The target is BhsA, a multiple stress resistance protein from Enterobacterales. Its site spans several β-strands and the neighbouring helices and loop, and the binder is an antibody Fv.

Target sequence: MAATQIQQNESVGLNEIGVISANNAGTLADLENVLAQKAEAAGAKSFLITSATGNNKIHGTAVIYR

Starting Fv: VH: QVQLQESGPGLVKPSETLSLTCTVSGGSVSSDGSAWGWIRQPPGKGLEWIGSIYDGEYTDYNPSLKSRVTISVDTSKNQFSLKMNSMTAADTAVYYCARHGYEITGGVPIYLGGLLDYWGQGTLVTVSS VL: QSALTQPPSVSGAPGQRVAISCTGSSANIGRRSLVHWYQQLPRTAPKLLIYGNNKRASGVPDRFSGSQSGTSASLVITGLQPEDEADYFCQSLDVSDNAIVFGTGTKVTVL

Structure prediction before any mutation:
């Protein structure tokens, strides 16, 4: 029951739990995986990445949904 | 209880850089999941988010201000700071520092939609030639 | 960055009910993002009043309540008191701008 990454148009009608973050990711894919794990641990079904900054040390945020 | 206090100059000349500091007490500026923000309010007007810093290092800025704003943390003084370049009269405002509220679920800090649960008292910054 | 729209002012007599609307867009309130409300008493800093749409902050009387529906949120004050005279701001997260957005503010006047 891993949390699903979604796009902004897919978030319509979903109930927001909050925002999570991750840092020190080596790649965008690493960031996506860490945020997915955190979203699942927080009880979310889906997450939308809202920021990703950095080159080799990437920080990012995601909104998580029930 | 976490308390926040802004400090810095009340008067800035046009084109110069504003530097403000927020001193945090009753908590650590760098604890895991900590996040801190700067907000401003022109006299008689509404609130505008400037930017936030997460985990003592990672920043998000208001897109309209991003090119001239820097937020940073000084863990040795338990402070976080705002620098804003190229100040103009339109930047005259009361500047607030604040803490982002969060809840922990499954070991994960969850920020509640940009919630600001504790605010400093604010400091007026006037930009005048 | 877009502000959330609030009426500039509302008023009521002591004991009456007032409601403050907060209207956003599909990028913020319309995607069911959480809405928070802040009270700003004259010459003071904003103070958290309602968070997570409808949860009262510590020490806030139960005559304050919040709700969210569609692209709008509402703050309701029942049993209006003279000390409720203040500015009230809503706040949400705008996903398209990745930005915290505040409402335009509403002055509540107690008659």
């Amino acid at each position: 029951m891993a949390a699903t990454q979604i796009q902004q148009n897919e978030s319509v009608g979903l109930n927001e739990i909050g925002v999570i973050s991750a840092n020190n990711a080596g790649t965008l894919a690493d960031l996506e995986n860490v945020l997915a794990q955190k979203a699942e641990a927080a009880g979310a079904k889906s997450f939308l990445i809202t920021s990703a900054t950095g080159n080799n040390k990437i920080h990012g945020t995601a909104v998580i949904y029930r | 209880q976490v308390q926040l206090q802004e400090s810095g100059p009340g008067l800035v000349k046009p084109s110069e850089t504003l530097s403000l500091t927020c001193t945090v007490s009753g908590g650590s500026v760098s604890s895991d999941g900590s996040a801190w923000g700067w907000i401003r309010q022109p006299p008689g007007k509404g609130l505008e988010w400037i930017g936030s810093i997460y985990d003592g290092e990672y920043t998000d800025y208001n897109p309209s201000l991003k090119s001239r704003v820097t937020i940073s943390v000084d863990t040795s003084k338990n402070q976080f700071s705002l620098k804003m370049n190229s100040m103009t009269a339109a930047d005259t405002a009361v500047y607030y520092c604040a803490r982002h509220g969060y809840e922990i679920t499954g070991g994960v800090p969850i920020y509640l939609g940009g919630l600001l649960d504790y605010w400093g008292q604010g400091t007026l910054v006037t930009v005048s030639s | 960055q877009s502000a959330l729209t609030q009426p500039p002012s509302v008023s009521g007599a002591p004991g009456q009910r007032v409601a403050i609307s907060c209207t956003g867009s599909s990028a913020n309130i319309g995607r069911r993002s959480l809405v928070h409300w802040y009270q700003q008493l004259p010459r003071t800093a904003p103070k958290l009043l309602i968070y997570g749409n409808n949860k009262r902050a510590s020490g806030v009387p139960d005559r304050f309540s919040g709700s969210q529906s569609g692209t709008s949120a509402s703050l309701v004050i029942t049993g209006l008191q003279p000390e409720d005279e203040a500015d009230y701001f809503c706040q949400s997260l705008d996903v398209s701008d990745n930005a915290i957005v505040f409402g335009t503010g509403t002055k509540v006047t107690v008659l």

All structures and binding outcomes here are computed predictions, not measurements. Numbering is sequential along each chain. Antibody residues are marked heavy or light, and all others belong to BhsA. Each candidate is compared with the parent sequence, the best design so far.

## Candidate 1

Heavy Thr105 to Val, heavy Tyr111 to Leu and light Asn98 to Leu alter residues touching Ala42, Val19 and Thr50, respectively. The set is predicted to be neutral and is not retained. Heavy Leu111 loses the packing against Val19 but keeps the backbone hydrogen bond, which needs no particular side chain.

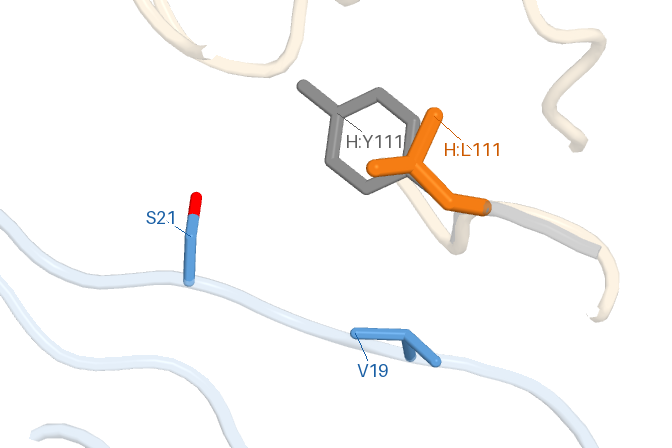
Heavy Tyr111 to Leu near Val19 and Ser21, with the old side chain gray, the new one orange and target residues blue. Here and below, any dashes link polar atoms that lie close in one sampled model; the text counts only contacts that most of the models share.

## Candidate 2

Heavy Thr105 to Ser and heavy Tyr111 to Ser change the contacts with Ala42 and Val19. Light Arg31 to Gln replaces a marginal contact, and light Leu34 to Tyr a residue resting on Glu16. Predicted binding is essentially unchanged, so the parent sequence stays. Heavy Ser105 and light Tyr34 gain hydrogen bonds to the target backbone, possibly offset by bonds lost at Asn23 and Gly13.

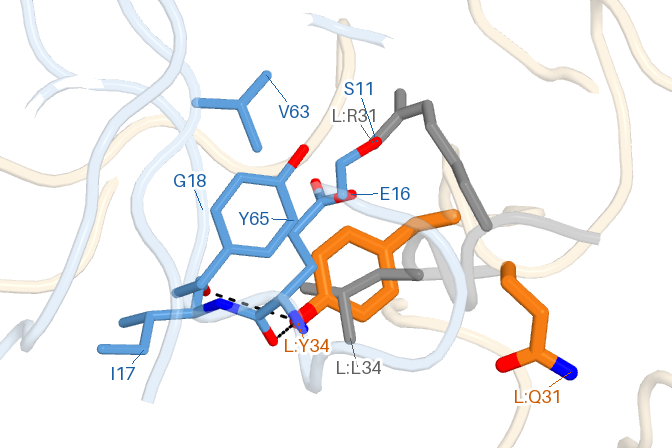
Light Arg31 to Gln and light Leu34 to Tyr, with Ser11, Glu16 and Ile17.

## Candidate 3

Heavy Asp32 to Ser and heavy Ile104 to Glu affect residues without persistent target contacts. The pair is predicted to be neutral and is dropped. Neither new residue engages BhsA, which probably explains why the charge changes matter little.

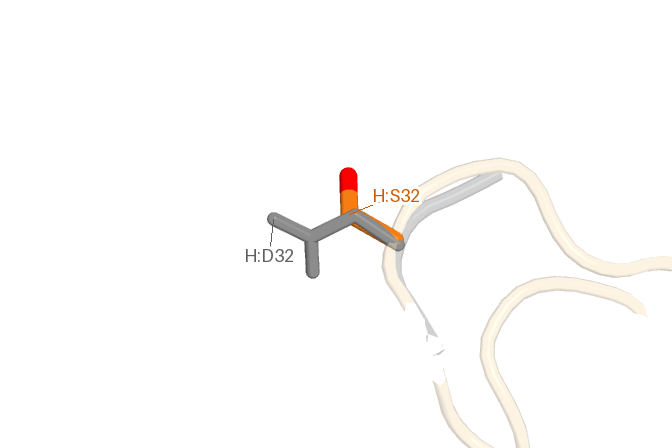
Heavy Asp32 to Ser, with no target residue close enough to show.

## Candidate 4

Heavy Val108 to Ile and heavy Ile110 to Phe enlarge residues covering a patch that includes Ile17, Ile20 and Ile64. Light Arg32 to Lys alters a hydrogen-bond partner of Gly13 and Asn15, and light Ser33 to Glu lies beside Glu16. This is a far poorer predicted binder and is discarded. No reliable pose emerges, so crowding by the phenyl ring and repulsion between glutamates remain conjectures.

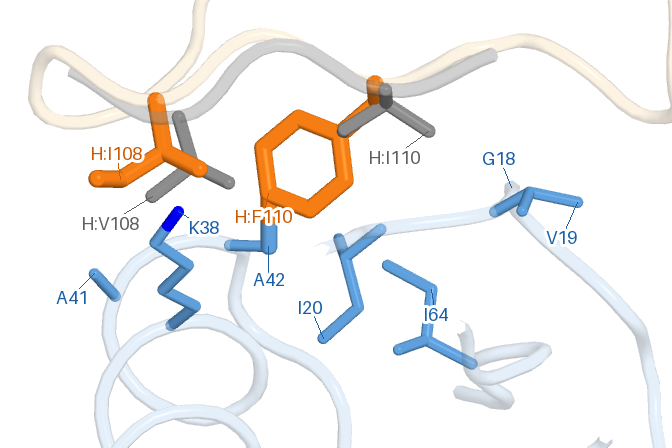
Heavy Ile110 to Phe and heavy Val108 to Ile, with Ile20, Ala42 and Ile64.

## Candidate 5

Heavy Ile110 to Val shortens a residue lying against Ile17, Gly18, Ala42 and Ile64, while light Ser96 to Leu enlarges one that grazes Gln8. The pair is predicted to improve binding and enters the parent sequence. The valine keeps all those contacts except Ala42, and the leucine takes over packing against Gln8 from light Val95. Either an easier fit or the added nonpolar surface could be responsible.

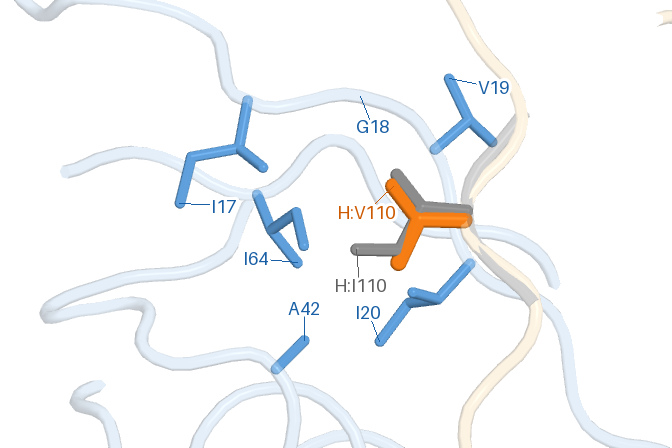
Heavy Ile110 to Val, with Ile17, Gly18, Ala42 and Ile64.

## Candidate 6

Light Arg32 to Asn replaces the residue bonded to Gly13 and Asn15. Heavy Gly113 to Asn and light Val95 to Ser accompany it at marginal contacts. The combination is predicted to be deleterious and is set aside. Light Ser95 gains a hydrogen bond to Glu16, but light Asn32 loses both of arginine's bonds, plausibly through its shorter reach.

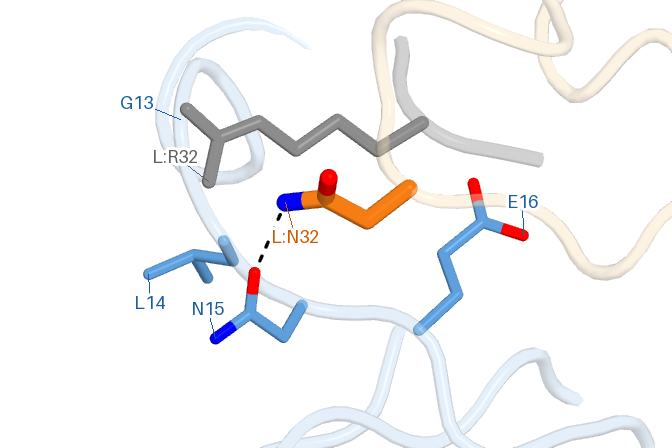
Light Arg32 to Asn beside Gly13 through Glu16.

## Candidate 7

Heavy Gly106 to Asn and light Leu34 to Val change residues that skim Ala41 and Glu16, respectively, while light Asn98 to His changes one packed against Thr50. The result is a poorer predicted binder and is not kept. The pose shifts, and although heavy Asn106 bonds to the Ala41 backbone, neither new light-chain residue holds a contact. These losses may outweigh the gain.

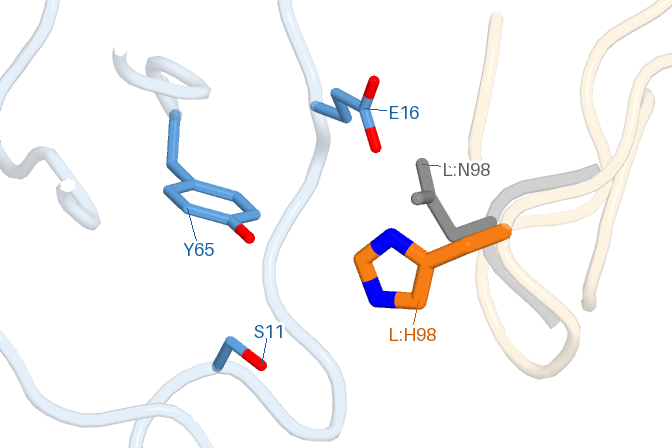
Light Asn98 to His, with Ser11, Glu16 and Tyr65 and the old binder superposed on the new pose.

## Candidate 8

Heavy Pro109 to Ile lies loosely against Val19 and Ile20, light Arg32 to Lys alters the partner of Gly13 and Asn15, and light Asn98 to Ser trims the Thr50 contact. The predicted effect is neutral, and the parent sequence stands. Lysine loses the hydrogen bonds but packs along Gly13 to Asn15, suggesting that a long cationic side chain can suffice in this setting.

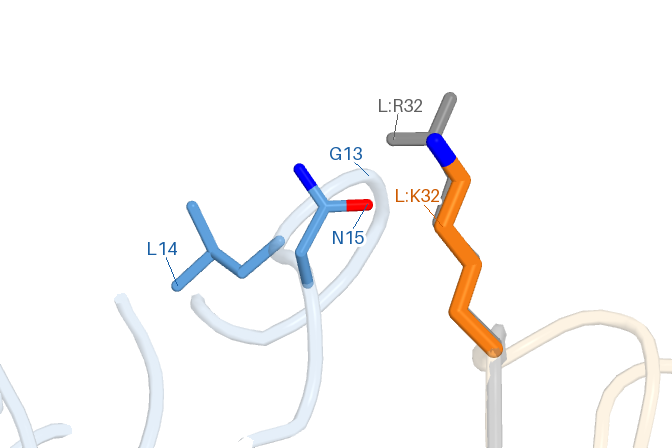
Light Arg32 to Lys beside Gly13, Leu14 and Asn15.

## Candidate 9

Heavy Thr105 to Leu changes the residue on Ala42, and heavy Val108 to Ile the one on Ile20 and Lys38. Heavy Tyr54 to His and light Ile29 to Thr involve no stable contacts. Together they are predicted to be beneficial, and all four are carried forward.

Heavy Ile108 now also reaches Ala41. Backbone hydrogen bonds appear between light Gly30 and Gly13 and between light Arg32 and Glu16. Fuller helix coverage and backbone pairing may both help, although no substitution is isolated.

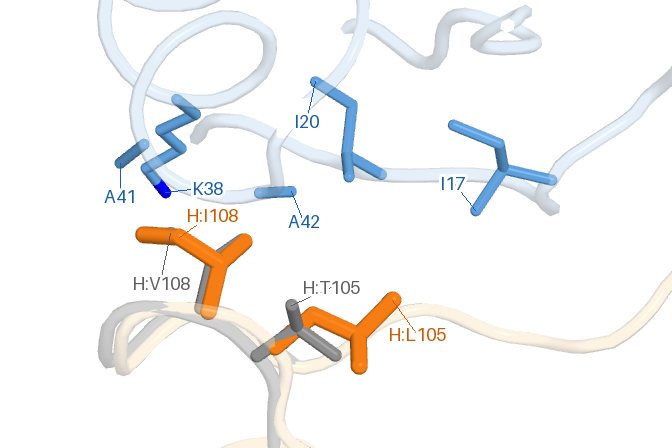
Heavy Val108 to Ile and heavy Thr105 to Leu, with Ile20, Lys38, Ala41 and Ala42.

## Candidate 10

Light Arg32 to Leu replaces a residue bonded to Asn15 and Glu16, and light Ser33 to Tyr one brushing Glu16. They come with heavy Leu105 to Val, on Ala42, and heavy Thr59 to Ile, out of contact. The set is predicted to impair binding severely and is rejected. Light Tyr33 packs against Glu16, but light Leu32 disengages and neighbouring bonds to Gln8, Ser11 and Gly13 vanish, suggesting a loosened light-chain loop.

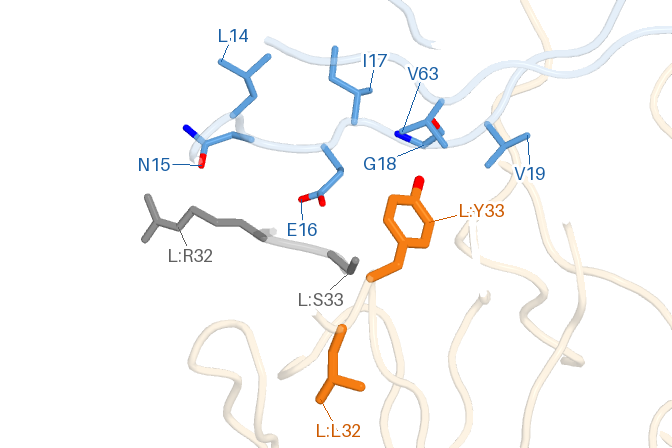
Light Ser33 to Tyr and light Arg32 to Leu, with Leu14, Asn15 and Glu16.

## Candidate 11

Heavy Leu105 to Thr and heavy Tyr111 to Gly shrink residues at Ala42 and Val19. Light Ser33 to Asn and light Leu34 to Ile alter a slight and a close contact with Glu16. A much poorer predicted binder results, leaving the parent sequence in place. The substituted positions keep their contacts, yet packing elsewhere against Val12, Ile17 and Ile20 is lost. Glycine may make the heavy-chain loop too flexible, but the contacts do not settle the cause.

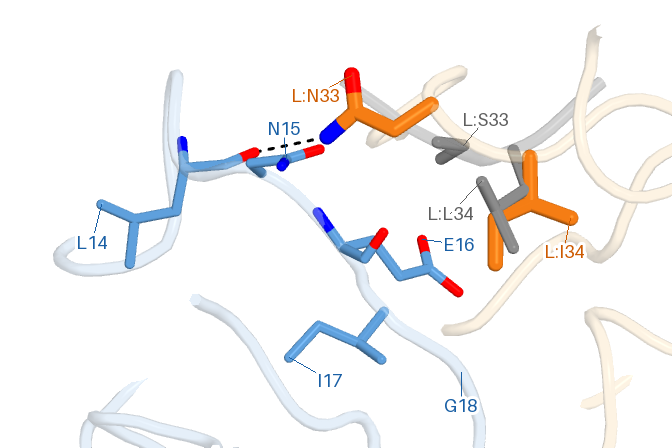
Light Leu34 to Ile and light Ser33 to Asn, with Asn15, Glu16 and Ile17.

## Candidate 12

Heavy Tyr58 to His changes the ring on Asn23 and His59, heavy Val110 to Leu the residue on Ile17, Gly18 and Ile64, and light Arg32 to Ser the partner of Asn15 and Glu16. They are predicted to be strongly deleterious and are not adopted. The leucine preserves its contacts, whereas the histidine loses Asn23. Despite new bonds to Glu16, the light chain again loses those to Gln8, Ser11 and Gly13, a likely contributor.

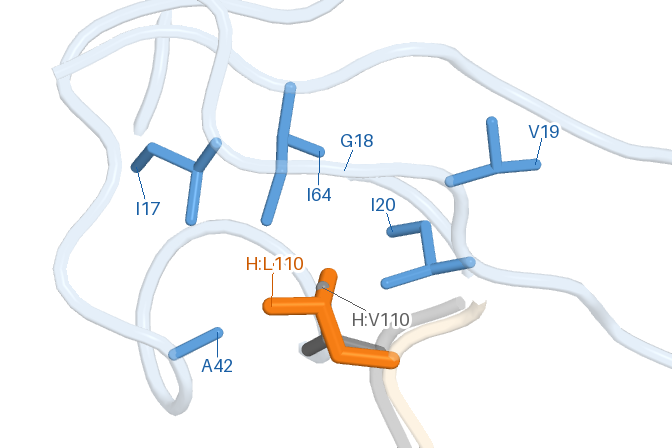
Heavy Val110 to Leu, with Ile17, Gly18 and Ile64.

## Candidate 13

Light Arg31 to Pro replaces a residue that bonds to Gln8 and Ser11 and touches Val12. Light Ser33 to Ile lies at the edge of Glu16, and heavy Ala35 to Tyr is out of contact. This is a better predicted binder and becomes the parent sequence. Proline packs against Ser11 and Tyr65, while the other two gain no contacts. Its ring may also steady the loop for backbone pairing, though the gain belongs to the set.

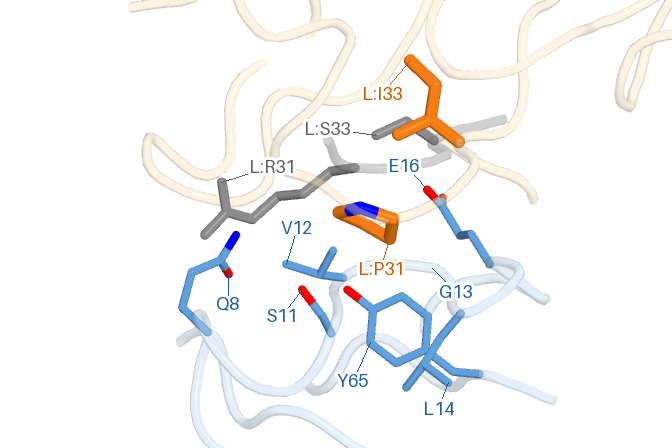
Light Arg31 to Pro and light Ser33 to Ile, with Ser11, Glu16 and Tyr65.

## Candidate 14

Heavy Tyr58 to Ser removes the ring on Asn23 and His59. Light Arg32 to Asp reverses the charge of a residue now backbone-paired with Leu14 and Glu16. Predicted binding is greatly impaired, and neither is kept. Both new residues make only glancing contacts, and light Pro31 loses its packing. Lost surface and repulsion from Glu16 are plausible causes.

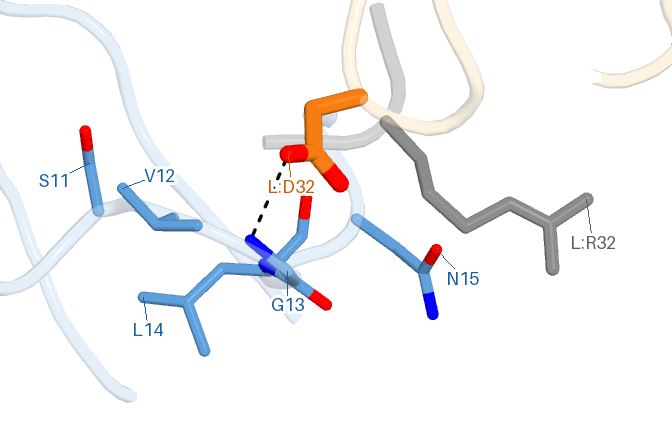
Light Arg32 to Asp beside Ser11 through Asn15.

## Candidate 15

Heavy Pro109 to Ser and heavy Tyr111 to Ile alter residues beside Val19. Light Arg32 to Lys changes the partner of Leu14 through Glu16, and light Val95 to Ile a residue on Val63. The set is predicted to impair binding and is dropped. Light Ile95 adds Tyr65 and heavy Ile111 keeps its backbone bond, but lysine loses the Glu16 bond and Asn15 packing. That loss, or greater flexibility without proline, may explain the decline.

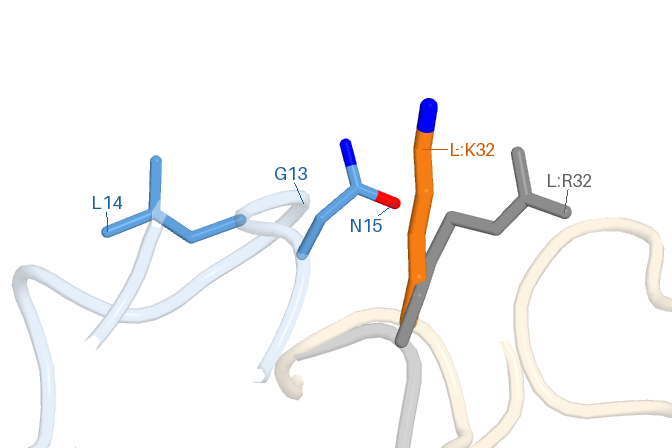
Light Arg32 to Lys, with Gly13, Leu14 and Asn15.

## Final design

Candidate 13 is the best overall and a far better predicted binder than the start, with a confidently modelled interface. It combines the substitutions of candidates 5, 9 and 13.

Final Fv: VH: QVQLQESGPGLVKPSETLSLTCTVSGGSVSSDGSYWGWIRQPPGKGLEWIGSIHDGEYTDYNPSLKSRVTISVDTSKNQFSLKMNSMTAADTAVYYCARHGYEILGGIPVYLGGLLDYWGQGTLVTVSS VL: QSALTQPPSVSGAPGQRVAISCTGSSANTGPRILVHWYQQLPRTAPKLLIYGNNKRASGVPDRFSGSQSGTSASLVITGLQPEDEADYFCQSLDVLDNAIVFGTGTKVTVL

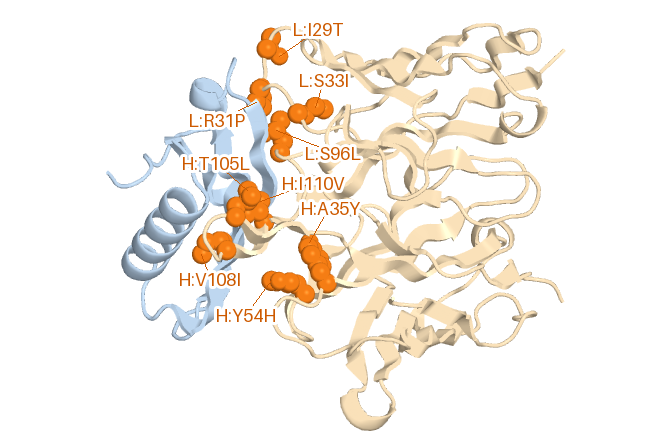
The final complex, with BhsA pale blue, the Fv pale orange and side chains that differ from the start as orange spheres.

The predictions favor aliphatic side chains over BhsA's nonpolar strand and helix surface: heavy Leu105 on Ala42, heavy Ile108 on Ile20, Lys38, Ala41 and Ala42, and heavy Val110 on Ile17, Gly18 and Ile64. Heavy Tyr58 supplies a ring against Asn23 and His59, and heavy Asp55 a hydrogen bond to Asn23. Heavy position 111 binds Val19 through its backbone and accepts leucine or serine in neutral combinations.

On the light chain, they favor backbone pairing of light Gly30 and light Arg32 with Gly13, Leu14 and Glu16. Nonpolar packing surrounds it, with light Pro31 on Ser11 and Tyr65, light Val95 on Val63 and light Leu96 on Gln8.

They disfavor short, nonpolar or acidic replacements for light Arg32, where even lysine appears in only one neutral set. Phenylalanine or leucine at heavy 110, glycine at heavy 111 and smaller residues at heavy 58 also occur only in poorer predicted binders. Because every candidate combines substitutions, these preferences remain inferences.